# Reshaping a minibinder against LivF-1

The surface this binder covers on LivF-1, the ATP-binding protein of a branched-chain amino acid ABC transporter, is formed mostly by helices and loops. It displays phenylalanines, methionines and prolines among polar and charged side chains. Every structure and binding outcome described here is computed, not measured.

Target sequence: MSFLDASEMTGGYGAADILHGCTLKVEKGQIAVIVGPNGAGKSTAMKAVFGMLRLRGGRVTLDGEDITALSPQERVKKGMGFVPQVNNVFPTMSVEENLEMGAFIRADDFRDTMDQVYELFPILREKRHQNAGELSGGQRQQVAVGRALMTKPKLLMLDEPTAGVSPIVMDELFDRIIEVARTGISILMVEQNARQALEIADQGYVLVQGANKYTDTGAALMADPEVRRTFLGG

Starting binder, 74 residues: MDEELRRELRFAFRLLRREIRYFEEEGIKMPEEIEEKFEELVEAFKEHIGGDDPEFLKEQILNFLIFFIFIFPP

The predicted pose of the binder on its target:
């Protein structure tokens, strides 16, 4: 059984569905990536997994537990972390204060977790006393991921973490994401930079119009002529 | 124990209030849901910070944090 199993998700924000039987699975400690054209439902599917929209159909299980009816708060308590694409830091708080706010759910000492975050993102330790609003876009993304890690998630969900950054910063962020997964955390990621994201993916999901168009390993999708021609620029 | 928790709750609330004020002063439009949730948090804080159930306020702050950080960032 997959660690995350979101099967046949159907729903949307209003009367009209955006997702039409969307299925996403993530194995323990692996990186799964959702790619597809604008309007394909990528972020909506991720929000559905997090419990931010009510599904008309389908089912979401995490670590064998059916969480379909749980609120986002309850899913965070079950080990889900979510990093939104934009406005994902507290700009007037320091880096360290941002991380501390992420640990608010915990009743135990978070200092060891904070040290692990600083090991994964050394720039955050260097800049820990600076207000997050003063950081570069790439550094702010690292704060946002680090803050989510402070909850000690089992599954980390990332909404376009490389949006708007330079190619060098994008590669650095993907390197950090790989290191996060190596600690045993499962990752579900939406990306617009499809080629680069599929290169690091264990599993890939190409969505079109709210449904799965292609599902395979990242490597197999990268090698597929139809996927390359239609979604990867050749 | 309760005194330490109350101190932590006051500190977290002060930082959150400062963030909300920053967005208001900068003219950053927040989703209506965030404004509503923050007003609820303010009222809960007024009513309960001096009371005998500080864990209730911890849950209210957590609820707000999940909406503000993870669901509806400004």
């Amino acid at each position: 059984m997959s660690f995350l199993d979101a099967s046949e998700m159907t729903g949307g924000y209003g009367a009209a569905d955006i997702l039409h039987g969307c299925t996403l699975k993530v194995e323990k400690g692996q990186i799964a990536v959702i790619v597809g054209p604008n309007g394909a439902g990528k972020s909506t599917a991720m929000k559905a997994v997090f419990g931010m929209l009510r599904l008309r159909g389908g089912r979401v299980t995490l670590d064998g537990e059916d969480i379909t009816a749980l609120s986002p708060q309850e899913r965070v308590k079950k080990g889900m972390g979510f990093v939104p694409q934009v406005n994902n830091v507290f700009p007037t708080m320091s880096v360290e204060e941002n991380l501390e706010m992420g640990a608010f759910i915990r009743a135990d000492d978070f200092r060891d977790t904070m040290d692990q975050v600083y090991e994964l993102f050394p720039i955050l330790r260097e800049k820990r006393h600076q207000n997050a609003g003063e950081l570069s876009g790439g550094q702010r993304q690292q704060v946002a991921v680090g803050r989510a890690l402070m909850t000690k998630p089992k599954l980390l969900m990332l909404d376009e973490p490389t949006a708007g950054v330079s190619p060098i910063v994008m590669d650095e962020l993907f390197d950090r994401i790989i290191e996060v997964a190596r600690t045993g955390i499962s990752i579900l990621m939406v990306e617009q930079n499809a080629r680069q994201a599929l290169e690091i993916a264990d599993q890939g999901y190409v969505l079109v119009q709210g449904a799965n168009k292609y599902t395979d390993t990242g490597a197999a999708l990268m090698a597929d002529p139809e996927v390359r021609r239609t979604f990867l620029g050749g | 124990m309760d005194e330490e928790l109350r101190r932590e709750l006051r500190f977290a609330f002060r930082l959150l209030r400062r963030e909300i004020r920053y967005f208001e002063e900068e003219g950053i439009k927040m989703p209506e849901e965030i404004e509503e949730k923050f007003e609820e948090l303010v009222e809960a804080f007024k009513e309960h910070i001096g009371g005998d159930d500080p864990e209730f306020l911890k849950e209210q702050i957590l609820n707000f944090l999940i909406f503000f950080i993870f669901i509806f960032p400004p």

The binder's first helix lies along the target loop from F90 to M93, while its third runs from target F104 toward F50 and F82. Each variant is compared with the baseline, the best design so far. Mutations always refer to the binder.

## I66Q and P74Q

Together, I66Q and P74Q leave predicted affinity about the same. In helix 3, I66 touches target P72, Q73 and V76, whereas glutamine keeps only Q73. At the C-terminus, Q74 loses proline's backbone hydrogen bond to target N87. The contacts do not explain why these losses are tolerated. The starting design remains the baseline.

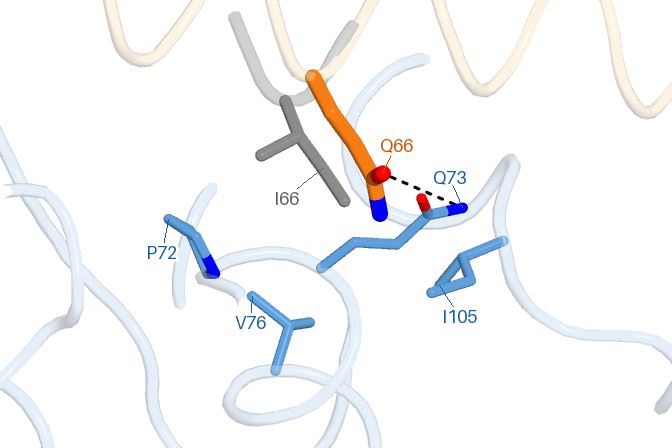
I66Q near target P72, Q73 and V76, with the old side chain gray, the new one orange and target residues blue. Each close-up shows one of several predicted models, with close polar atoms joined by dashes; only those that persist from model to model count as bonds in the text.

## F11K

Predicted affinity rises with F11K. The phenylalanine in helix 1 only grazes target E97, while lysine forms a salt bridge with target E100. A positive charge probably suits this acidic patch better than a nonpolar ring. This variant becomes the baseline.

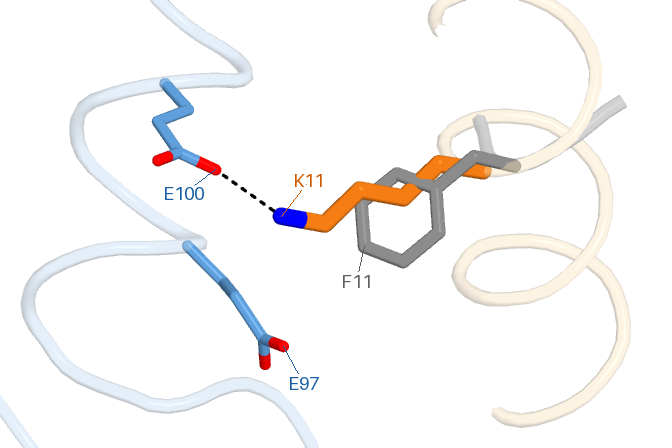
F11K beside target E97 and E100.

## K11R, N63S and P73Y

Combining K11R, N63S and P73Y makes little difference to predicted binding. Arginine pairs with both target E97 and E100, but serine gives up asparagine's hydrogen bond to target Q73. Y73 trades contact with target V86 for K47, P84 and Q85, and hydrogen-bonds to D159. Meanwhile, binder I69 loses target R147. Gains and losses may cancel, and none of the mutations is kept.

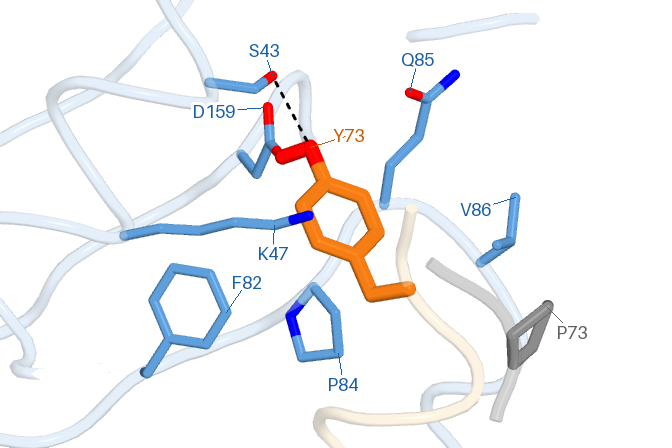
P73Y among target K47, P84, Q85 and D159.

## N63S

On its own, N63S leaves predicted affinity essentially unchanged. The shorter serine sits at the edge of contact with target Q73, so the lost hydrogen bond seems to contribute little, as is common where water can substitute. The baseline keeps N63.

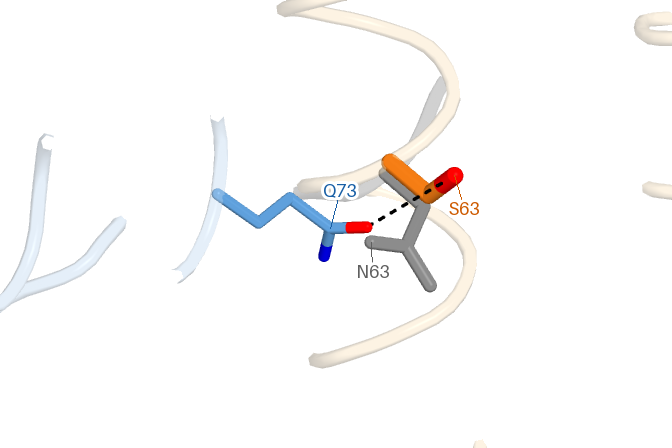
N63S next to target Q73.

## I69L and F70I

Predicted binding holds steady with I69L and F70I in helix 3. Leucine retains the contacts with target F90 and R147. I70 still meets target F50 but exchanges F82 for M52 and P72. This largely nonpolar patch appears to accept different hydrophobic shapes. The baseline stays.

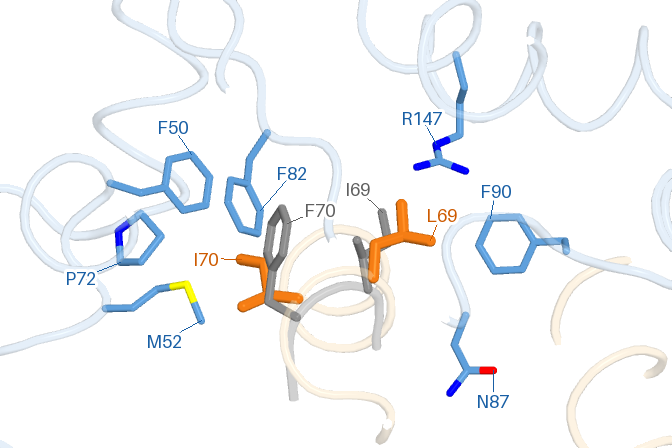
I69L and F70I near target F50, M52, F82, F90 and R147.

## L9N, G50D and I66Y

With L9N, G50D and I66Y, predicted affinity increases. Where the baseline's I66 meets only target Q73, the larger tyrosine also reaches V76 and I105. N9 largely withdraws from target F104, and loop position 50 makes no lasting contact before or after. Binder K58 gains a hydrogen bond to the backbone of target F104. Tyrosine's wider coverage is a plausible cause, but no variant isolates it. All three mutations carry forward.

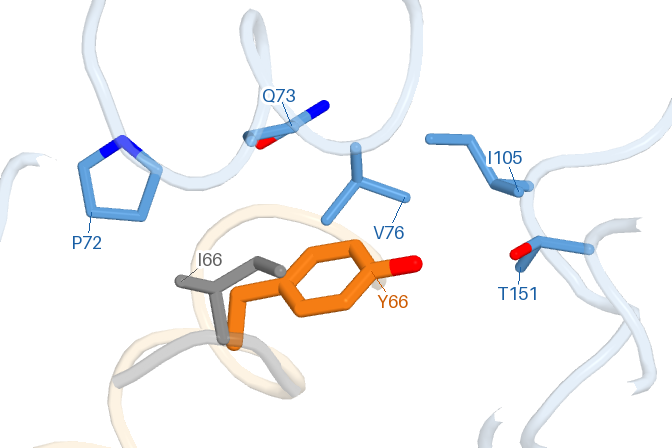
I66Y with target Q73, V76 and I105.

## E8M, A12Q and I61R

Predicted affinity falls sharply with E8M, A12Q and I61R. The small A12 fits against target M101 and F104; glutamine loses F104 and bonds to the E100 backbone. M8 reaches target F110, and R61 adds hydrogen bonds to the backbone of target F104 and R106. However, the binder moves, and its K58 loses both of those residues. Longer side chains may crowd this region. The variant is discarded.

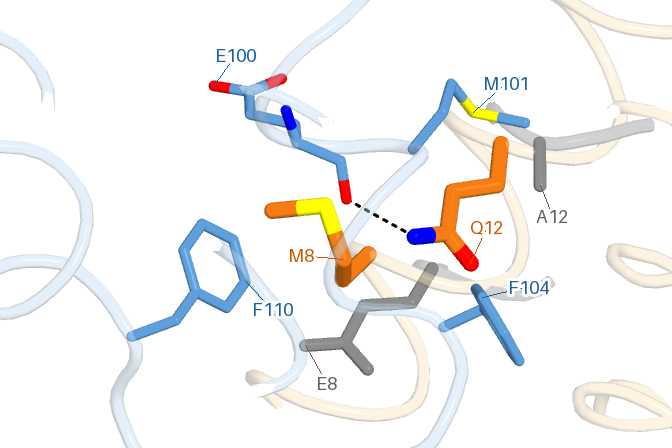
A12Q and E8M around target E100, M101, F104 and F110.

## E19H, I61L and P74E

The variant carrying E19H, I61L and P74E has weaker predicted binding. E19 hydrogen-bonds to both the backbone and side chain of target T92, and histidine keeps only the side-chain bond. L61 still touches target F104, while E74 swaps target V86 for a salt bridge with K47. The missing backbone bond is a likely culprit, though the effects cannot be separated. The baseline stands.

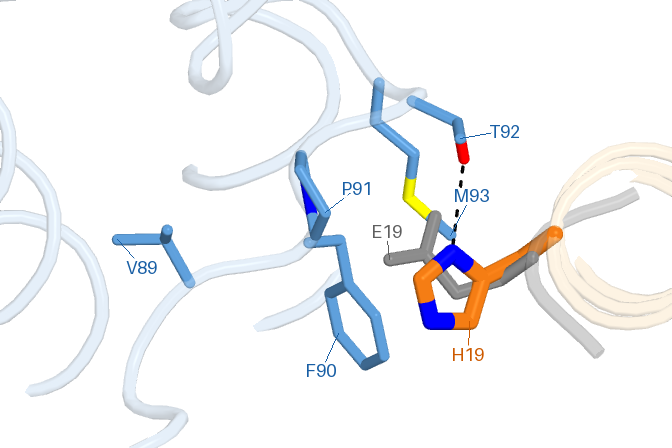
E19H at the target loop containing F90, P91 and T92.

## E8A and P74Q

Predicted binding is stronger with E8A and P74Q. Position 8 only brushes target F104 either way. P74 rests on target V86, whereas Q74 lies against K47 and M52 and hydrogen-bonds to K47. That bond may help, as may removing a negative charge at position 8. P74Q brought neither this bond nor a gain alongside I66Q, so context may matter. Both mutations join the baseline.

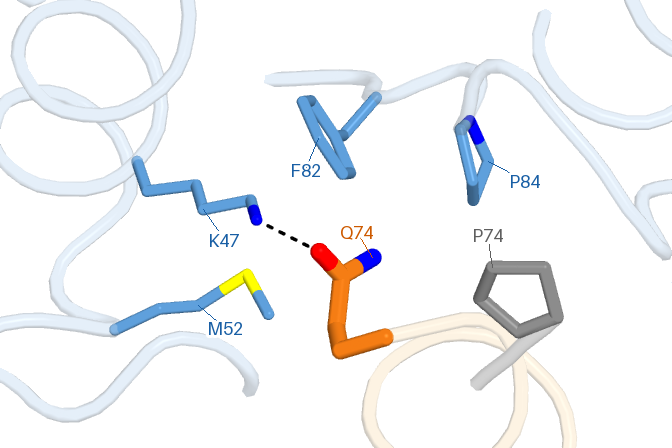
P74Q near target K47 and M52, with the old binder superimposed on the new pose.

## L15E, L16Y and F68Y

Introducing L15E, L16Y and F68Y decreases predicted affinity greatly. In the baseline, L15 contacts target M93 and E97, L16 contacts M93 and M101, and F68 contacts F90. The variant cannot be placed reliably, so its contacts are unknown. Added charge and bulk plausibly disrupt a close hydrophobic fit. None of these is retained.

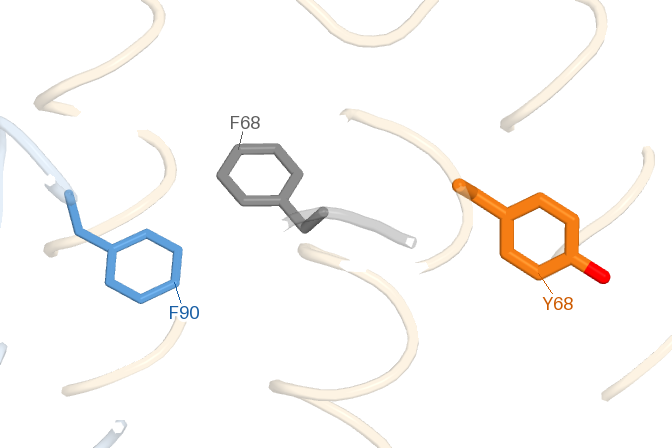
F68Y by target F90, with the variant superimposed on the earlier design's pose.

## L62P and L65A

Predicted affinity decreases with L62P and L65A. P62 keeps target I105 but loses F104, and A65 keeps target M101 but loses F90 and F104. Besides this loss of nonpolar contact, proline may distort helix 3, since it lacks the amide hydrogen that a helix uses for bonding. Both leucines stay.

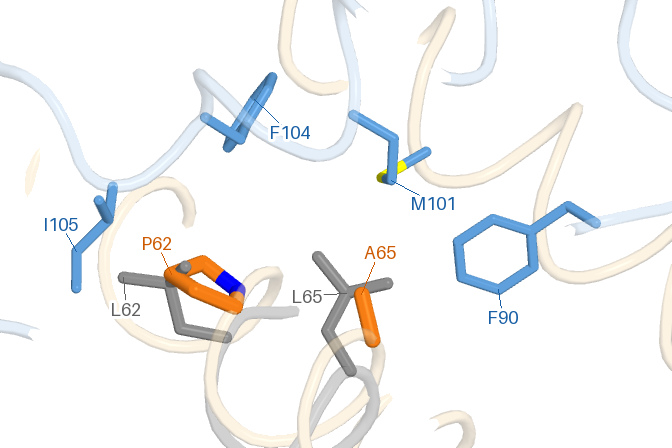
L62P and L65A facing target F90, M101, F104 and I105.

## E25R

E25R has no appreciable effect on predicted affinity. Neither side chain at this helix 1 position engages the target consistently, which probably explains why reversing the charge matters so little. The baseline is unchanged.

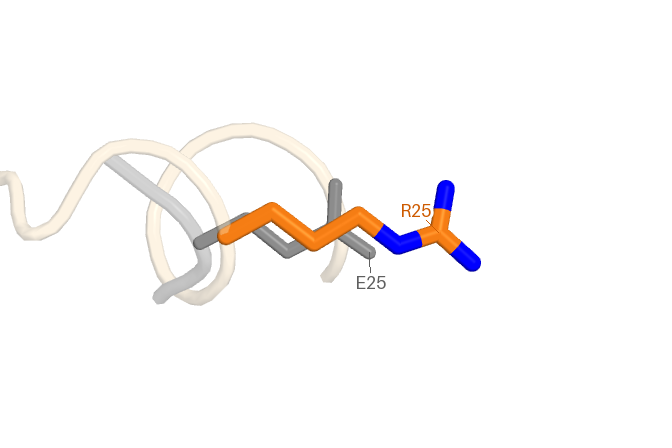
E25R, with no target residue near enough to draw.

## I61Y, I69V and P73L

Predicted binding is much weaker with I61Y, I69V and P73L. Y61 keeps target F104 and adds M101, including a backbone hydrogen bond. V69 leaves target F90 and R147 for F82 and P84, while L73 moves from target P84 and N87 to K47, M52, F82 and D159. Binder K58 and L62 both lose target F104, suggesting that the new contacts displace more useful ones. The variant is dropped.

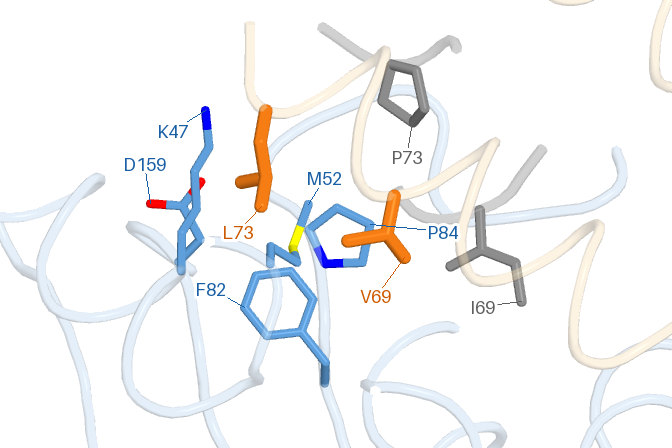
P73L and I69V near target K47, M52, F82 and P84, with the old binder superimposed on the new pose.

## H48K, N63S and P73Y

With H48K, N63S and P73Y, predicted affinity falls. Position 48 in helix 2 stays off the interface, and S63 only skims target Q73. Y73 keeps target P84 and replaces N87 with K47, F82 and V86, but binder I69 loses target R147 and binder Q74 loses target M52. Since P73Y was tolerated in an earlier combination, it may now compete with Q74, although H48K could also contribute. The baseline remains.

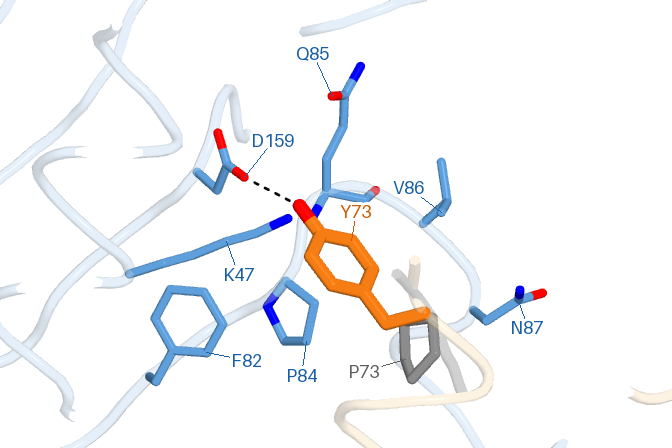
P73Y surrounded by target K47, F82, P84 and V86.

## L65I and Y66Q

L65I and Y66Q leave predicted binding roughly level. I65 holds target M101 and F104 but loses F90, and Q66 holds target Q73 but loses P72. This cautions against crediting tyrosine alone for the earlier gain. Neither mutation is adopted.

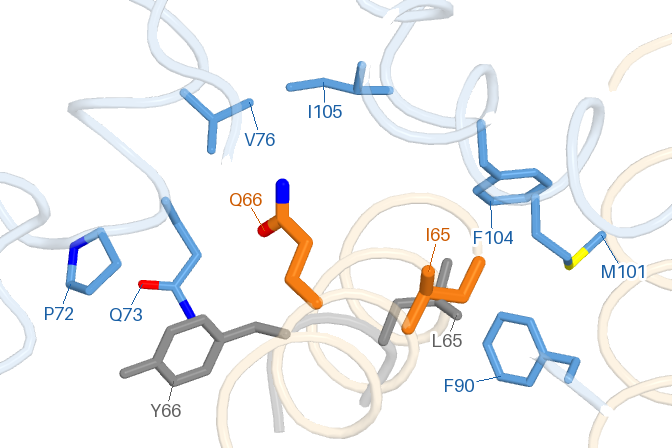
L65I and Y66Q with target P72, Q73, F90, M101 and F104.

## L65M

Predicted affinity hardly moves with L65M. Methionine preserves contact with target F90 and M101 while losing F104, so another sizeable hydrophobic side chain seems sufficient. The baseline keeps leucine.

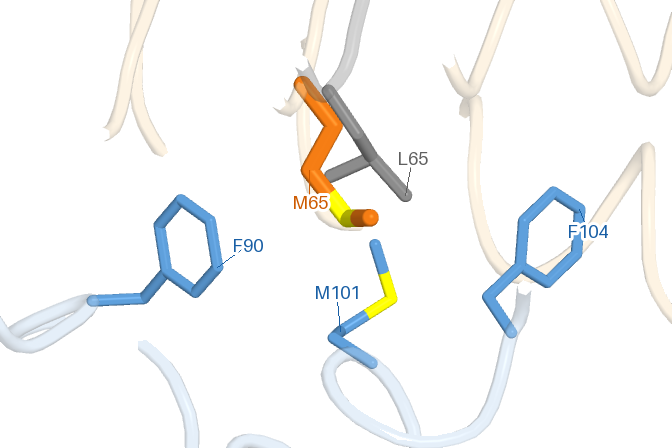
L65M beside target F90, M101 and F104.

## The resulting design

The best design carries E8A, L9N, F11K, G50D, I66Y and P74Q. Its predicted binding is far stronger than the starting binder's, and its interface is modelled with confidence.

Final sequence: MDEELRRANRKAFRLLRREIRYFEEEGIKMPEEIEEKFEELVEAFKEHIDGDDPEFLKEQILNFLYFFIFIFPQ

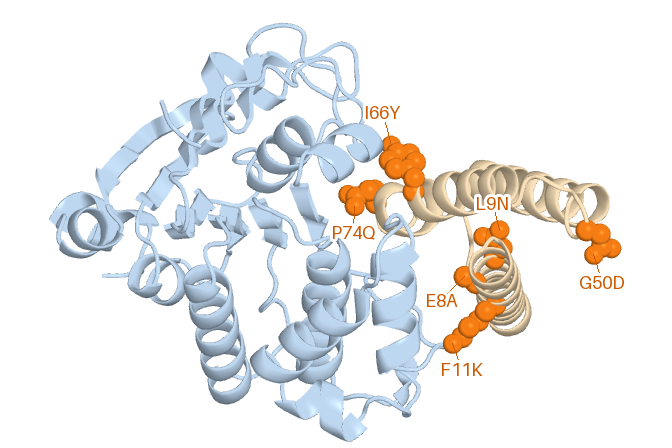
The final complex, with the target pale blue, the binder pale orange and mutated side chains as orange spheres.

## What LivF-1 wants from a binder

The predictions favor a hydrophobic center over target F90, M93, M101 and F104, supplied by a small A12 and by L15, L16, I61, L62, L65, F68 and I69. Binder F70 extends it toward target F50. Positions 65, 69 and 70 accept some hydrophobic alternatives, and position 66 takes tyrosine or glutamine.

Around that center, they favor matched polar partners: lysine or arginine at position 11 for target E100, glutamate at 19 for target T92 and, in the final context, glutamine at 74 for target K47.

They disfavor combinations that crowd target F104, bring charge and bulk into the hydrophobic center, or put proline and alanine in place of the helix 3 leucines. Larger residues at position 73 bring no predicted gain in the variants tried. Because these warnings come from grouped mutations, they apply more firmly to the combinations than to any single substitution.